# Editing a nanobody against a family 25 glycosyl transferase

The surface covered by this nanobody spanned loops, helices and strand edges of a family 25 glycosyl transferase from Hyphomicrobiales.

Target sequence: MLDAVTTANADQNARANFALAVSILTIQPEGGPRRLHAEKQLQTIGLSGTFIQGFSKNDPQIMSEYTSVKNLLFSKRDLTLGEIAVYCGHRAIWRNFLESDAKHLLVMEDDFVVLDPRKFIEALADCLDKQSDWGMVKFFDYRPKRVRRRKQLNATEIVQYKYAASGAVCYLINRQTAENFLKRKRFFRAVDEDFSWGWELGLDVWSVTPNLMADGSETLGGSLLQDDRLAKKKQRNLPRSFWANLIQAYKLTRSLTS

Starting nanobody: QVQLQESGGGLVQAGGSLRLSCAASERTVSIAEMGWFRQAPGREREFLAQILWLIGYTYYAESVKDRTTISRDNAKNTVYLEMNNLNADDTGIYFCAAQPPGSSDNDPGKIYWGQGTQVTVSS

Backbone model:
């Protein structure tokens, strides 16, 4: 083996030891518009990151991590192939993180938009300084929910909703949270829906409000998930919808007592 | 192209302190993070400390956090490592590393390394 190969191996080993991992989920090739977009966004907040190749919705292996049986029992509709692929992508990111020595993981989907770079930098620093006060912090929620608790992390306030709001565009987790996510061997909800079932997974989920990040998917080519979700919604049946509504009532009750 | 120059190494007595500096030679390249690593003979490189440049937040390896400080000087594009209460296990080559913002996995050489500076702790 030559000196150049030995040097390359040392460089790769050293990357595994950086304390904050920053991972961006994408299915686009190098040079794709979402990759270029994400690189520009990272520059505004002074971070470097690693693109993690997600899964095509047509990749048959995404089904190995999904359980349609539990989905039928606990959801009003099937997940789309895109939703399944996205969850597999987040799981790949969590596994990659746990294979490293990093202490924290910042996850972004490749369509993220930084709304206020200075405020995001401050919030990230405050979260990392007060790292024992949270398990997970979301920087993007589609809709705020009813607040259960508030906590001040230096200059940044984080809120805990009665159940976590949907949205997986940008979030920060510790190692224990990643381990907890991966205890579920096969998923049956969308990834951001699982954030709202914190008692099942032992999650301590908080949000920064108002959002510091945005979902830029409409300007970057639209969302195939939206079209597929509408098609799946039309396939619902009455007994399944009734059962899912009872489960939703149970979820709300458990969230109040947790 | 960032070139990193470590300095401050040498022979130190047990119980003493080391003070290393690492200067980035190219001011036009932004830096997202800088860190210090060390490598004892026959061992892999070990992470010591990291600073996230814009955030100013510092991380330390658990094994050295009680006696180690990383700091920066933005005007000089320089990062410093101070480590106290040295012992023989601290002997090795100390490396500075830097990573620019917006890195991607399609450029695996984006971590810039210095050539290293030898620190030897004698008893």
């Amino acid at each position: 083996m030559l000196d150049a190969v030995t040097t390359a191996n040392a460089d790769q080993n050293a990357r595994a030891n950086f304390a904050l991992a920053v991972s961006i989920l994408t299915i686009q090739p190098e040079g794709g518009p979402r990759r270029l977009h994400a690189e520009k966004q990272l520059q505004t907040i002074g971070l470097s990151g690693t693109f993690i190749q997600g899964f095509s919705k047509n990749d048959p292996q995404i089904m190995s991590e999904y359980t349609s049986v539990k989905n039928l029992l606990f959801s009003k509709r099937d997940l789309t192939l895109g939703e399944i692929a996205v969850y597999c992508g987040h799981r790949a990111i969590w596994r990659n993180f746990l294979e490293s020595d990093a202490k924290h993981l910042l996850v972004m989907e490749d369509d993220f938009v930084v709304l206020d770079p200075r405020k995001f930098i401050e919030a990230l620093a405050d979260c990392l300084d007060k790292q024992s006060d949270w398990g997970m912090v979301k920087f993007f929620d589609y809709r705020p929910k009813r607040v259960r608790r508030r906590k001040q992390l230096n200059a940044t306030e984080i809120v805990q909703y009665k159940y976590a709001a949907s949205g997986a565009v940008c979030y920060l987790i510790n190692r224990q949270t990643a381990e907890n996510f991966l205890k579920r061997k096969r998923f049956f909800r969308a990834v951001d829906e699982d954030f709202s079932w914190g008692w099942e997974l032992g999650l301590d989920v908080w949000s920064v409000t108002p959002n510091l990040m945005a979902d830029g998917s409409e300007t970057l080519g639209g969302s195939l998930l939206q079209d597929d979700r509408l098609a799946k919604k039309k396939q619902r049946n009455l007994p399944r919808s009734f059962w899912a509504n009872l489960i939703q009532a149970y979820k709300l009750t458990r969230s109040l007592t947790s | 192209q960032v070139q990193l120059q470590e300095s401050g190494g040498g022979l130190v007595q047990a119980g003493g302190s080391l003070r290393l500096s690492c200067a980035a030679s190219e001011r036009t390249v932004s830096i997202a993070e800088m860190g210090w690593f060390r490598q004892a003979p026959g061992r892999e490189r070990e992470f010591l400390a990291q600073i996230l440049w814009l955030i100013g937040y510092t991380y330390y390896a658990e094994s050295v956090k009680d006696r180690t400080t990383i700091s920066r000087d933005n005007a000089k594009n320089t990062v410093y490592l101070e480590m106290n209460n040295l012992n023989a296990d601290d002997t090795g080559i100390y490396f500075c590393a830097a990573q620019p913002p917006g890195s991607s996995d399609n450029d695996p050489g984006k971590i810039y390394w210095g050539q290293g500076t030898q620190v030897t702790v004698s008893s």

At the start, the binder's framework lay over the target's loop around Phe18, CDR2 reached the helix bearing Ile121 and Leu128, and CDR3 ran past Gly46 to Ser48. Numbering is sequential along each chain, without an antibody scheme. All structures and effects were determined by computation, not by experiment.

Each candidate was built on the best design so far, called the reference. Edited residues are always the binder's, and the residues they contact are the target's.

## G102L

Gly102 in CDR3 made a backbone-to-backbone hydrogen bond with target Leu47. The G102L variant showed essentially unchanged predicted binding and was not kept. The pose shifted, and leucine packed against target Glu39, Leu42, Gly49 and Phe51, perhaps compensating for the lost bond.

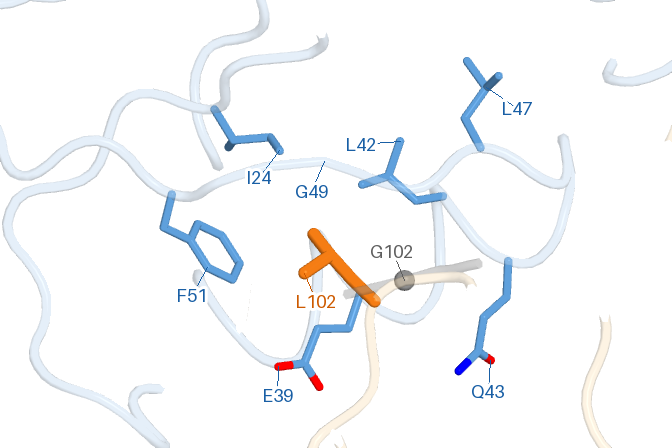
G102L (old side chain gray, new orange) with target Glu39, Leu42, Leu47 and Phe51 (blue). Here and below, any dashes link polar atoms that lie close in one sampled model; the discussion ignores those that don't recur across predictions.

## S103G

Ser103 in CDR3 only grazed target Leu42, Ser48, Gly49 and Phe51. Against the reference, the predicted advantage went to S103G, which was carried forward. Glycine also made little contact, but binder Gln99 gained packing on target Phe18, and binder Phe37 moved from target Ala14 to Ala16 and Asn17. The loop may have settled differently without the serine.

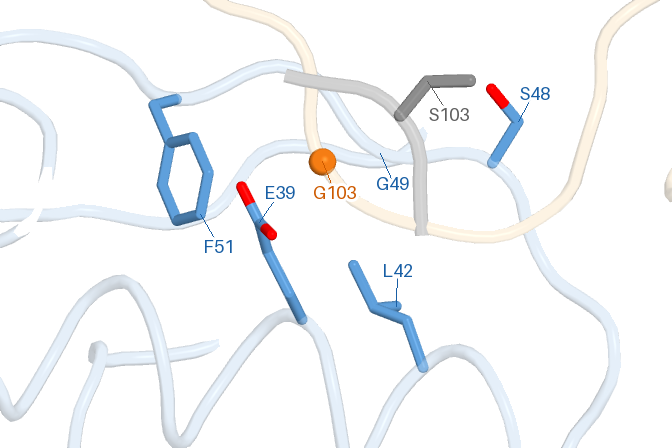
S103G with target Glu39, Leu42, Ser48, Gly49 and Phe51.

## L54F and P108L

Leu54 in CDR2 packed against target Ile45 and Ile121, and Pro108 in CDR3 against Asn17. With L54F and P108L together, modelled binding worsened, and both were dropped. Phe54 retained only Ile121, while Leu108 merely brushed Thr50. Both sites lost packing, so neither edit could be blamed alone.

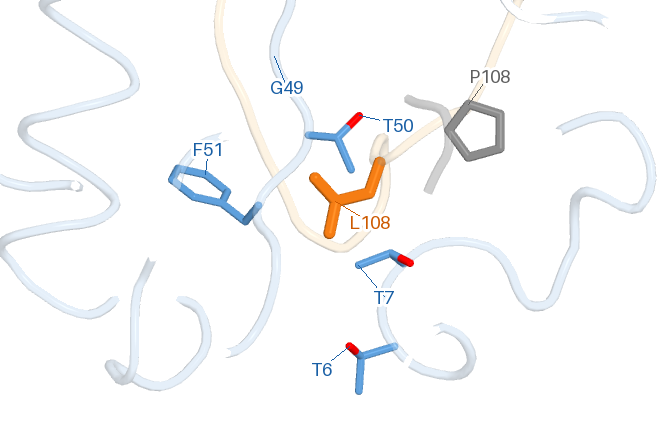
P108L with target Gly49, Thr50 and Phe51, the old binder overlaid on the new pose.

## L54G

This candidate changed only Leu54, the CDR2 contact with target Ile45 and Ile121. Carrying L54G, the binder was impaired in predicted binding, and the reference stood. Glycine scarcely reached Gly46 and Ile121, probably leaving the hydrophobic patch uncovered.

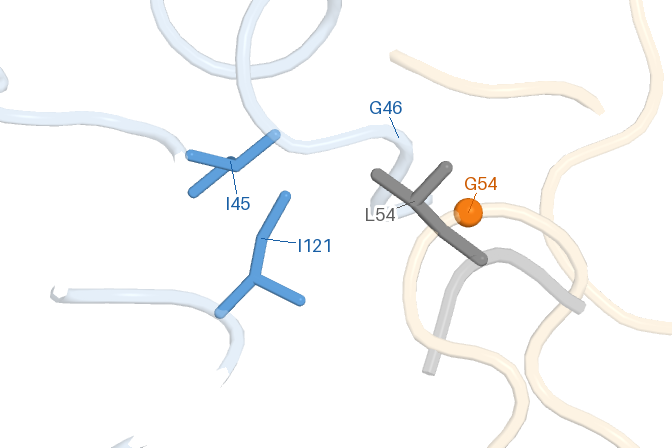
L54G with target Ile45, Gly46 and Ile121.

## L54T

Leu54, resting on the same two target isoleucines, was next replaced with threonine. The L54T variant showed poorer computed binding and was discarded. The pose shifted, and threonine made only glancing contact with Ile45, Gly46 and Ile121. It was probably too short and polar for this patch.

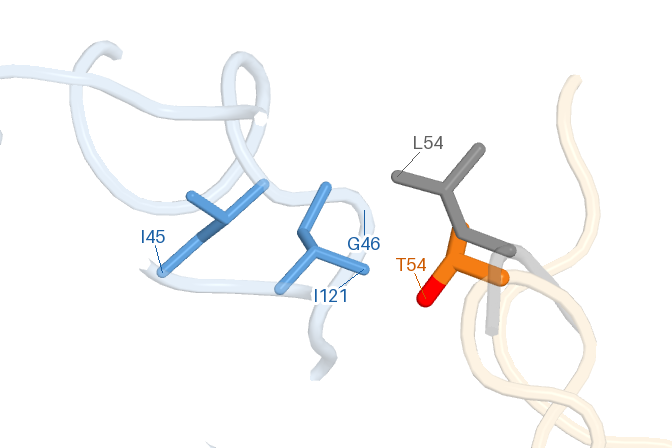
L54T with target Ile45, Gly46 and Ile121.

## Y59R

Tyr59 in CDR2 packed against target Ala19, Leu20 and Lys103 and hydrogen-bonded to His104. Between Y59R and the reference, the prediction favored the reference by a wide margin. In a shifted pose, arginine kept Ala19 and bonded to the Asn17 backbone but lost the other partners. A flexible cation likely replaced the ring poorly, particularly near the target's Lys103.

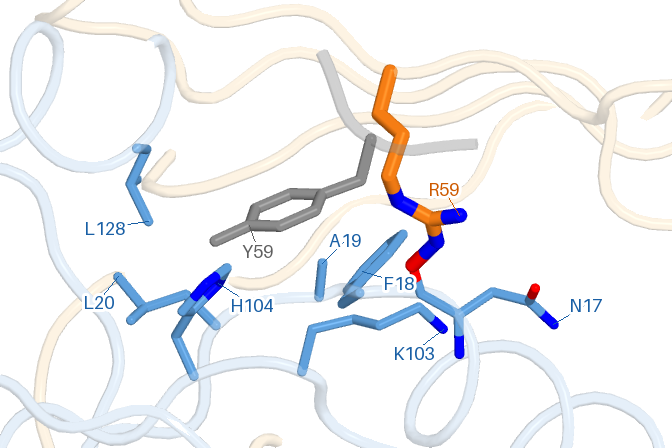
Y59R with target Asn17, Ala19, Leu20, Lys103 and His104.

## K110R

Lys110 in CDR3 had no stable contact with the target. With K110R, predicted binding improved, and this candidate became the reference. Arginine kept the positive charge and found no steady partner either, so the contacts did not explain the gain.

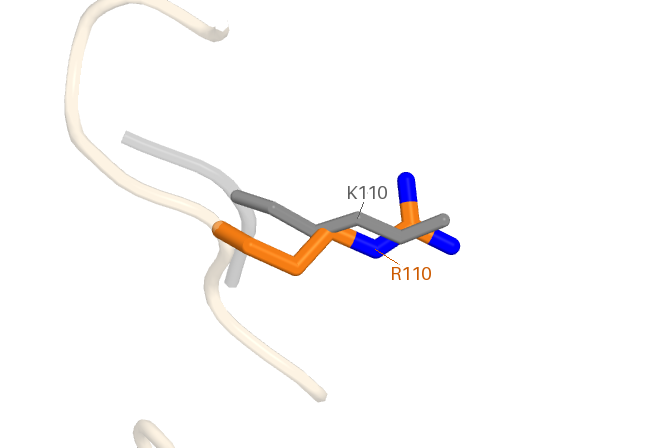
K110R, with no target residue near enough to draw.

## G102S

In the current reference, Gly102 of CDR3 formed backbone hydrogen bonds with both Leu47 and Gly49 of the target. Carrying G102S, the binder was severely impaired in modelled binding, so glycine stayed. The pose moved, both bonds disappeared, and serine only skimmed Thr50. Leucine had been tolerated in the starting design, so serine may have disrupted the pairing without supplying leucine's compensating packing.

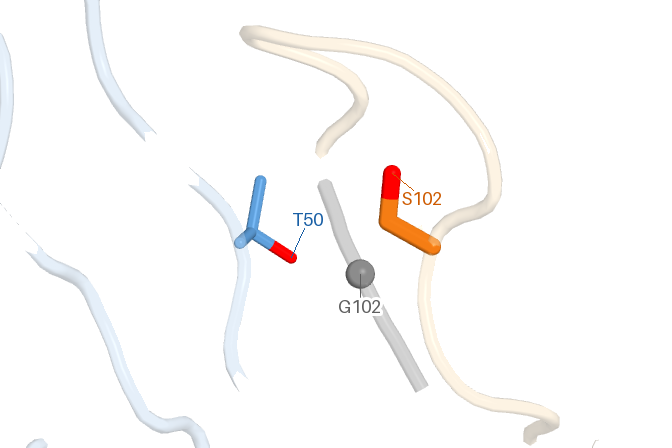
G102S with target Thr50, the old binder overlaid on the new pose.

## G109R

Gly109 in CDR3 lightly touched target Thr50. The G109R variant showed much poorer predicted binding and was rejected. Arginine found no lasting partner, the pose shifted, and binder Pro101 lost its backbone bond to target Gln43. The loop may have depended on glycine's small size or backbone freedom.

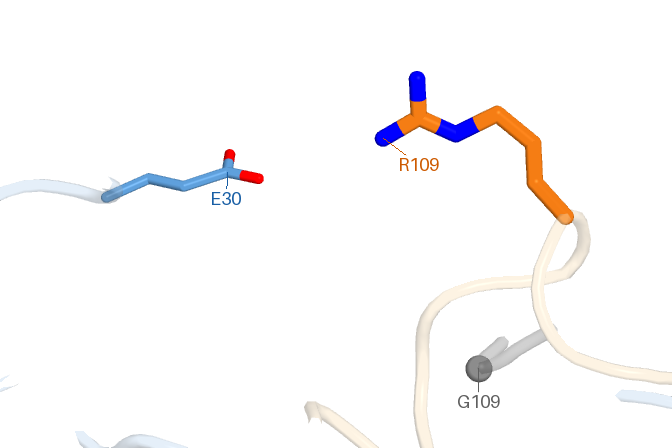
G109R with target Glu30, the old binder overlaid on the new pose.

## I55L

Ile55 in CDR2 packed against Ile121 and Ala125 on the target helix. Comparing I55L with the reference gave the reference a large predicted advantage. The variant could not be placed reliably, leaving its contacts unknown. Isoleucine's branching next to the backbone may have mattered, but that remained a guess.

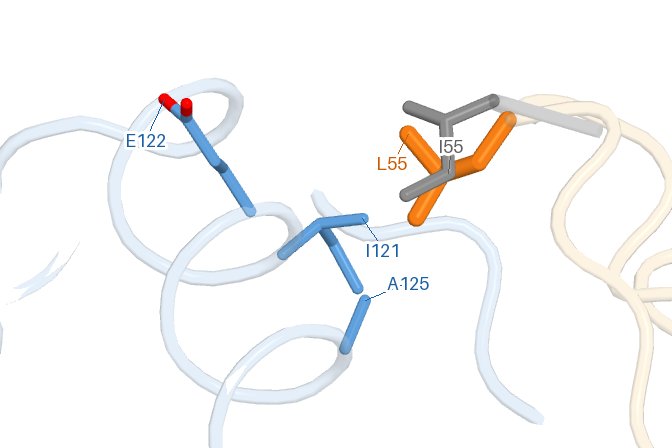
I55L with target Ile121, Glu122 and Ala125, the variant overlaid on the earlier pose.

## Y59V

Tyr59 in CDR2 now packed against target Ala19 and Lys103. With Y59V, computed binding worsened, and tyrosine was retained. Valine reached only Ala19, and binder Ile111 lost its packing on target Phe18. Together with the arginine result, this suggested that the site preferred a broad aromatic ring.

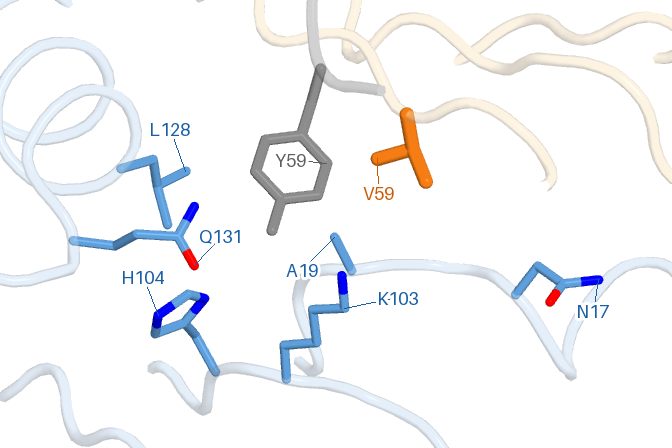
Y59V with target Ala19, Lys103, His104 and Leu128.

## G35T and Y57Q

Gly35 in CDR1 grazed target Phe18, while Tyr57 in CDR2 lay against Leu128 and Asp129. Carrying G35T and Y57Q, the binder was greatly impaired in predicted binding, and neither edit was kept. Thr35 made no steady contact, Gln57 held only Leu128, and in the shifted pose binder Phe37 left target Phe18. Crowding near Phe18, loss of the tyrosine ring, or both could have been responsible.

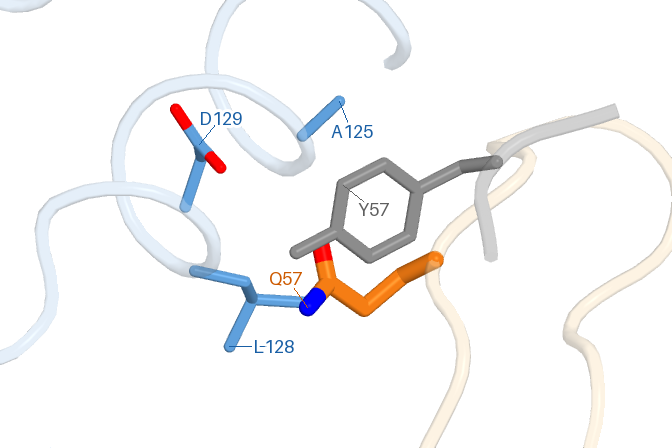
Y57Q with target Ala125, Leu128 and Asp129.

## P108N

Pro108 in CDR3 rested against target Asn17. The P108N variant showed better predicted binding and became the reference. Asparagine packed against target Thr50 and Phe51 and hydrogen-bonded to the Phe51 backbone, although binder Gly102 lost its bond to target Gly49. An amide can pair with an exposed strand edge as the side chains of proline and leucine cannot, which plausibly explained the gain.

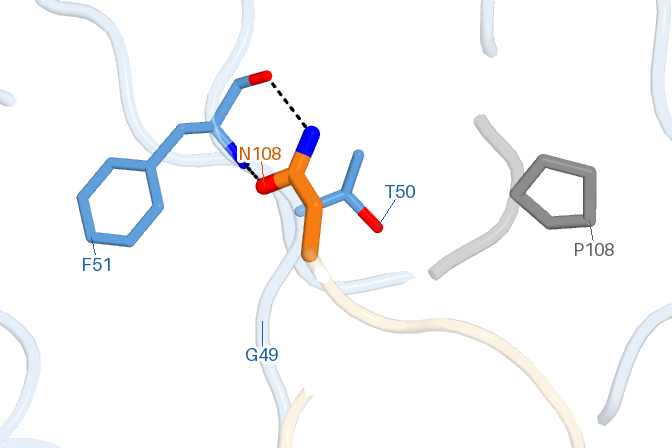
P108N with target Gly49, Thr50 and Phe51, the old binder overlaid on the new pose.

## E33T and P101V

Glu33 in CDR1 packed against target Phe18, and Pro101 in CDR3 against Gln43. Set against the reference, E33T with P101V held the predicted advantage, and both were carried forward. Thr33 kept Phe18, while Val101 added Gly46 to its Gln43 contact. Binder Gln50 and Leu52 also engaged target Leu20, and binder Tyr57 bonded to target Asp129. Removing a charge beside Phe18 or relaxing CDR3 might have helped, but the edits were never separated.

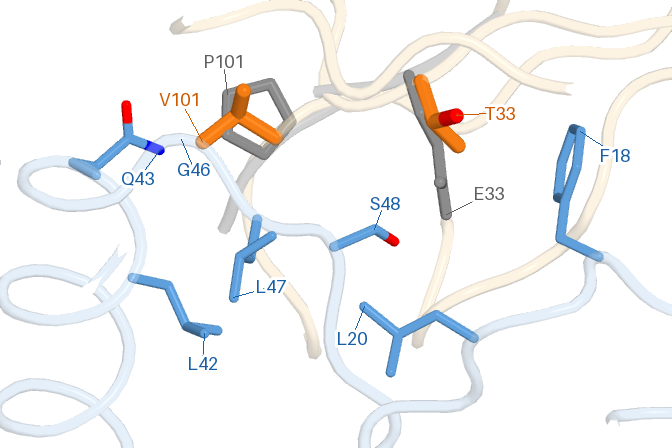
P101V and E33T with target Phe18, Leu20, Gln43 and Gly46.

## G103R

Gly103 in CDR3 made a backbone hydrogen bond to target Glu39. With G103R, modelled binding held about level, and the reference stayed. Arginine only brushed Glu39, Gly49 and Phe51, forming no salt bridge, while gains and losses elsewhere seemed to cancel. Its tolerance suggested that small size alone had not explained glycine's earlier advantage over serine.

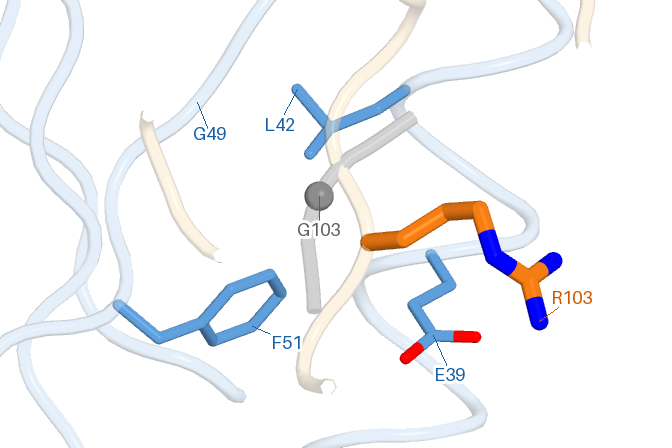
G103R with target Glu39, Leu42, Gly49 and Phe51.

## The resulting design

The best design combined E33T, P101V, S103G, P108N and K110R. It was predicted to bind far better than the starting nanobody, with a confidently modelled interface.

Final nanobody: QVQLQESGGGLVQAGGSLRLSCAASERTVSIATMGWFRQAPGREREFLAQILWLIGYTYYAESVKDRTTISRDNAKNTVYLEMNNLNADDTGIYFCAAQPVGGSDNDNGRIYWGQGTQVTVSS

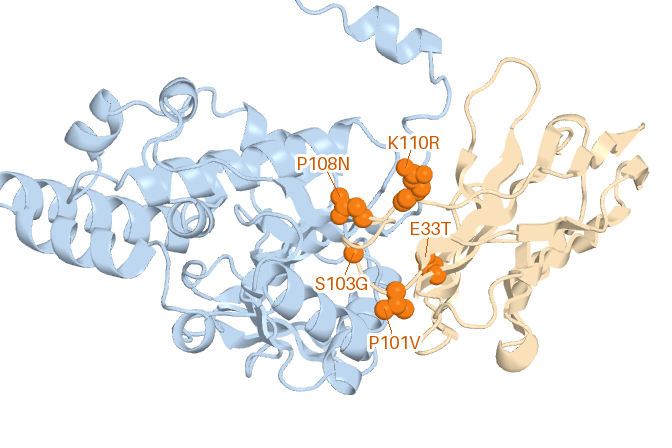
The final complex, with the target pale blue, the binder pale orange and the changed side chains as orange spheres.

## What this target wants from a binder

The predictions favored hydrophobic and aromatic side chains in CDR2: Leu54 over target Ile45, Ile55 against Ile121, and Tyr59 spanning Ala19, His104 and Leu128. Binder Tyr57 covered target Leu128 and Asp129, though it was never edited alone. Target Phe18 was enclosed by largely nonpolar binder residues, including Phe37, Phe47 and Ile111.

In CDR3, the models favored hydrogen bonding to the target's backbone, with Gly102 pairing with Leu47 and Gly49, and Asn108 with Phe51. They also preferred glycine or arginine to serine at binder position 103, Thr33 and Val101 as a pair, and Arg110 for no evident reason.

The predictions argued against shrinking Leu54, swapping Ile55 for leucine, removing the ring of Tyr59, and placing serine at 102 or arginine at 109.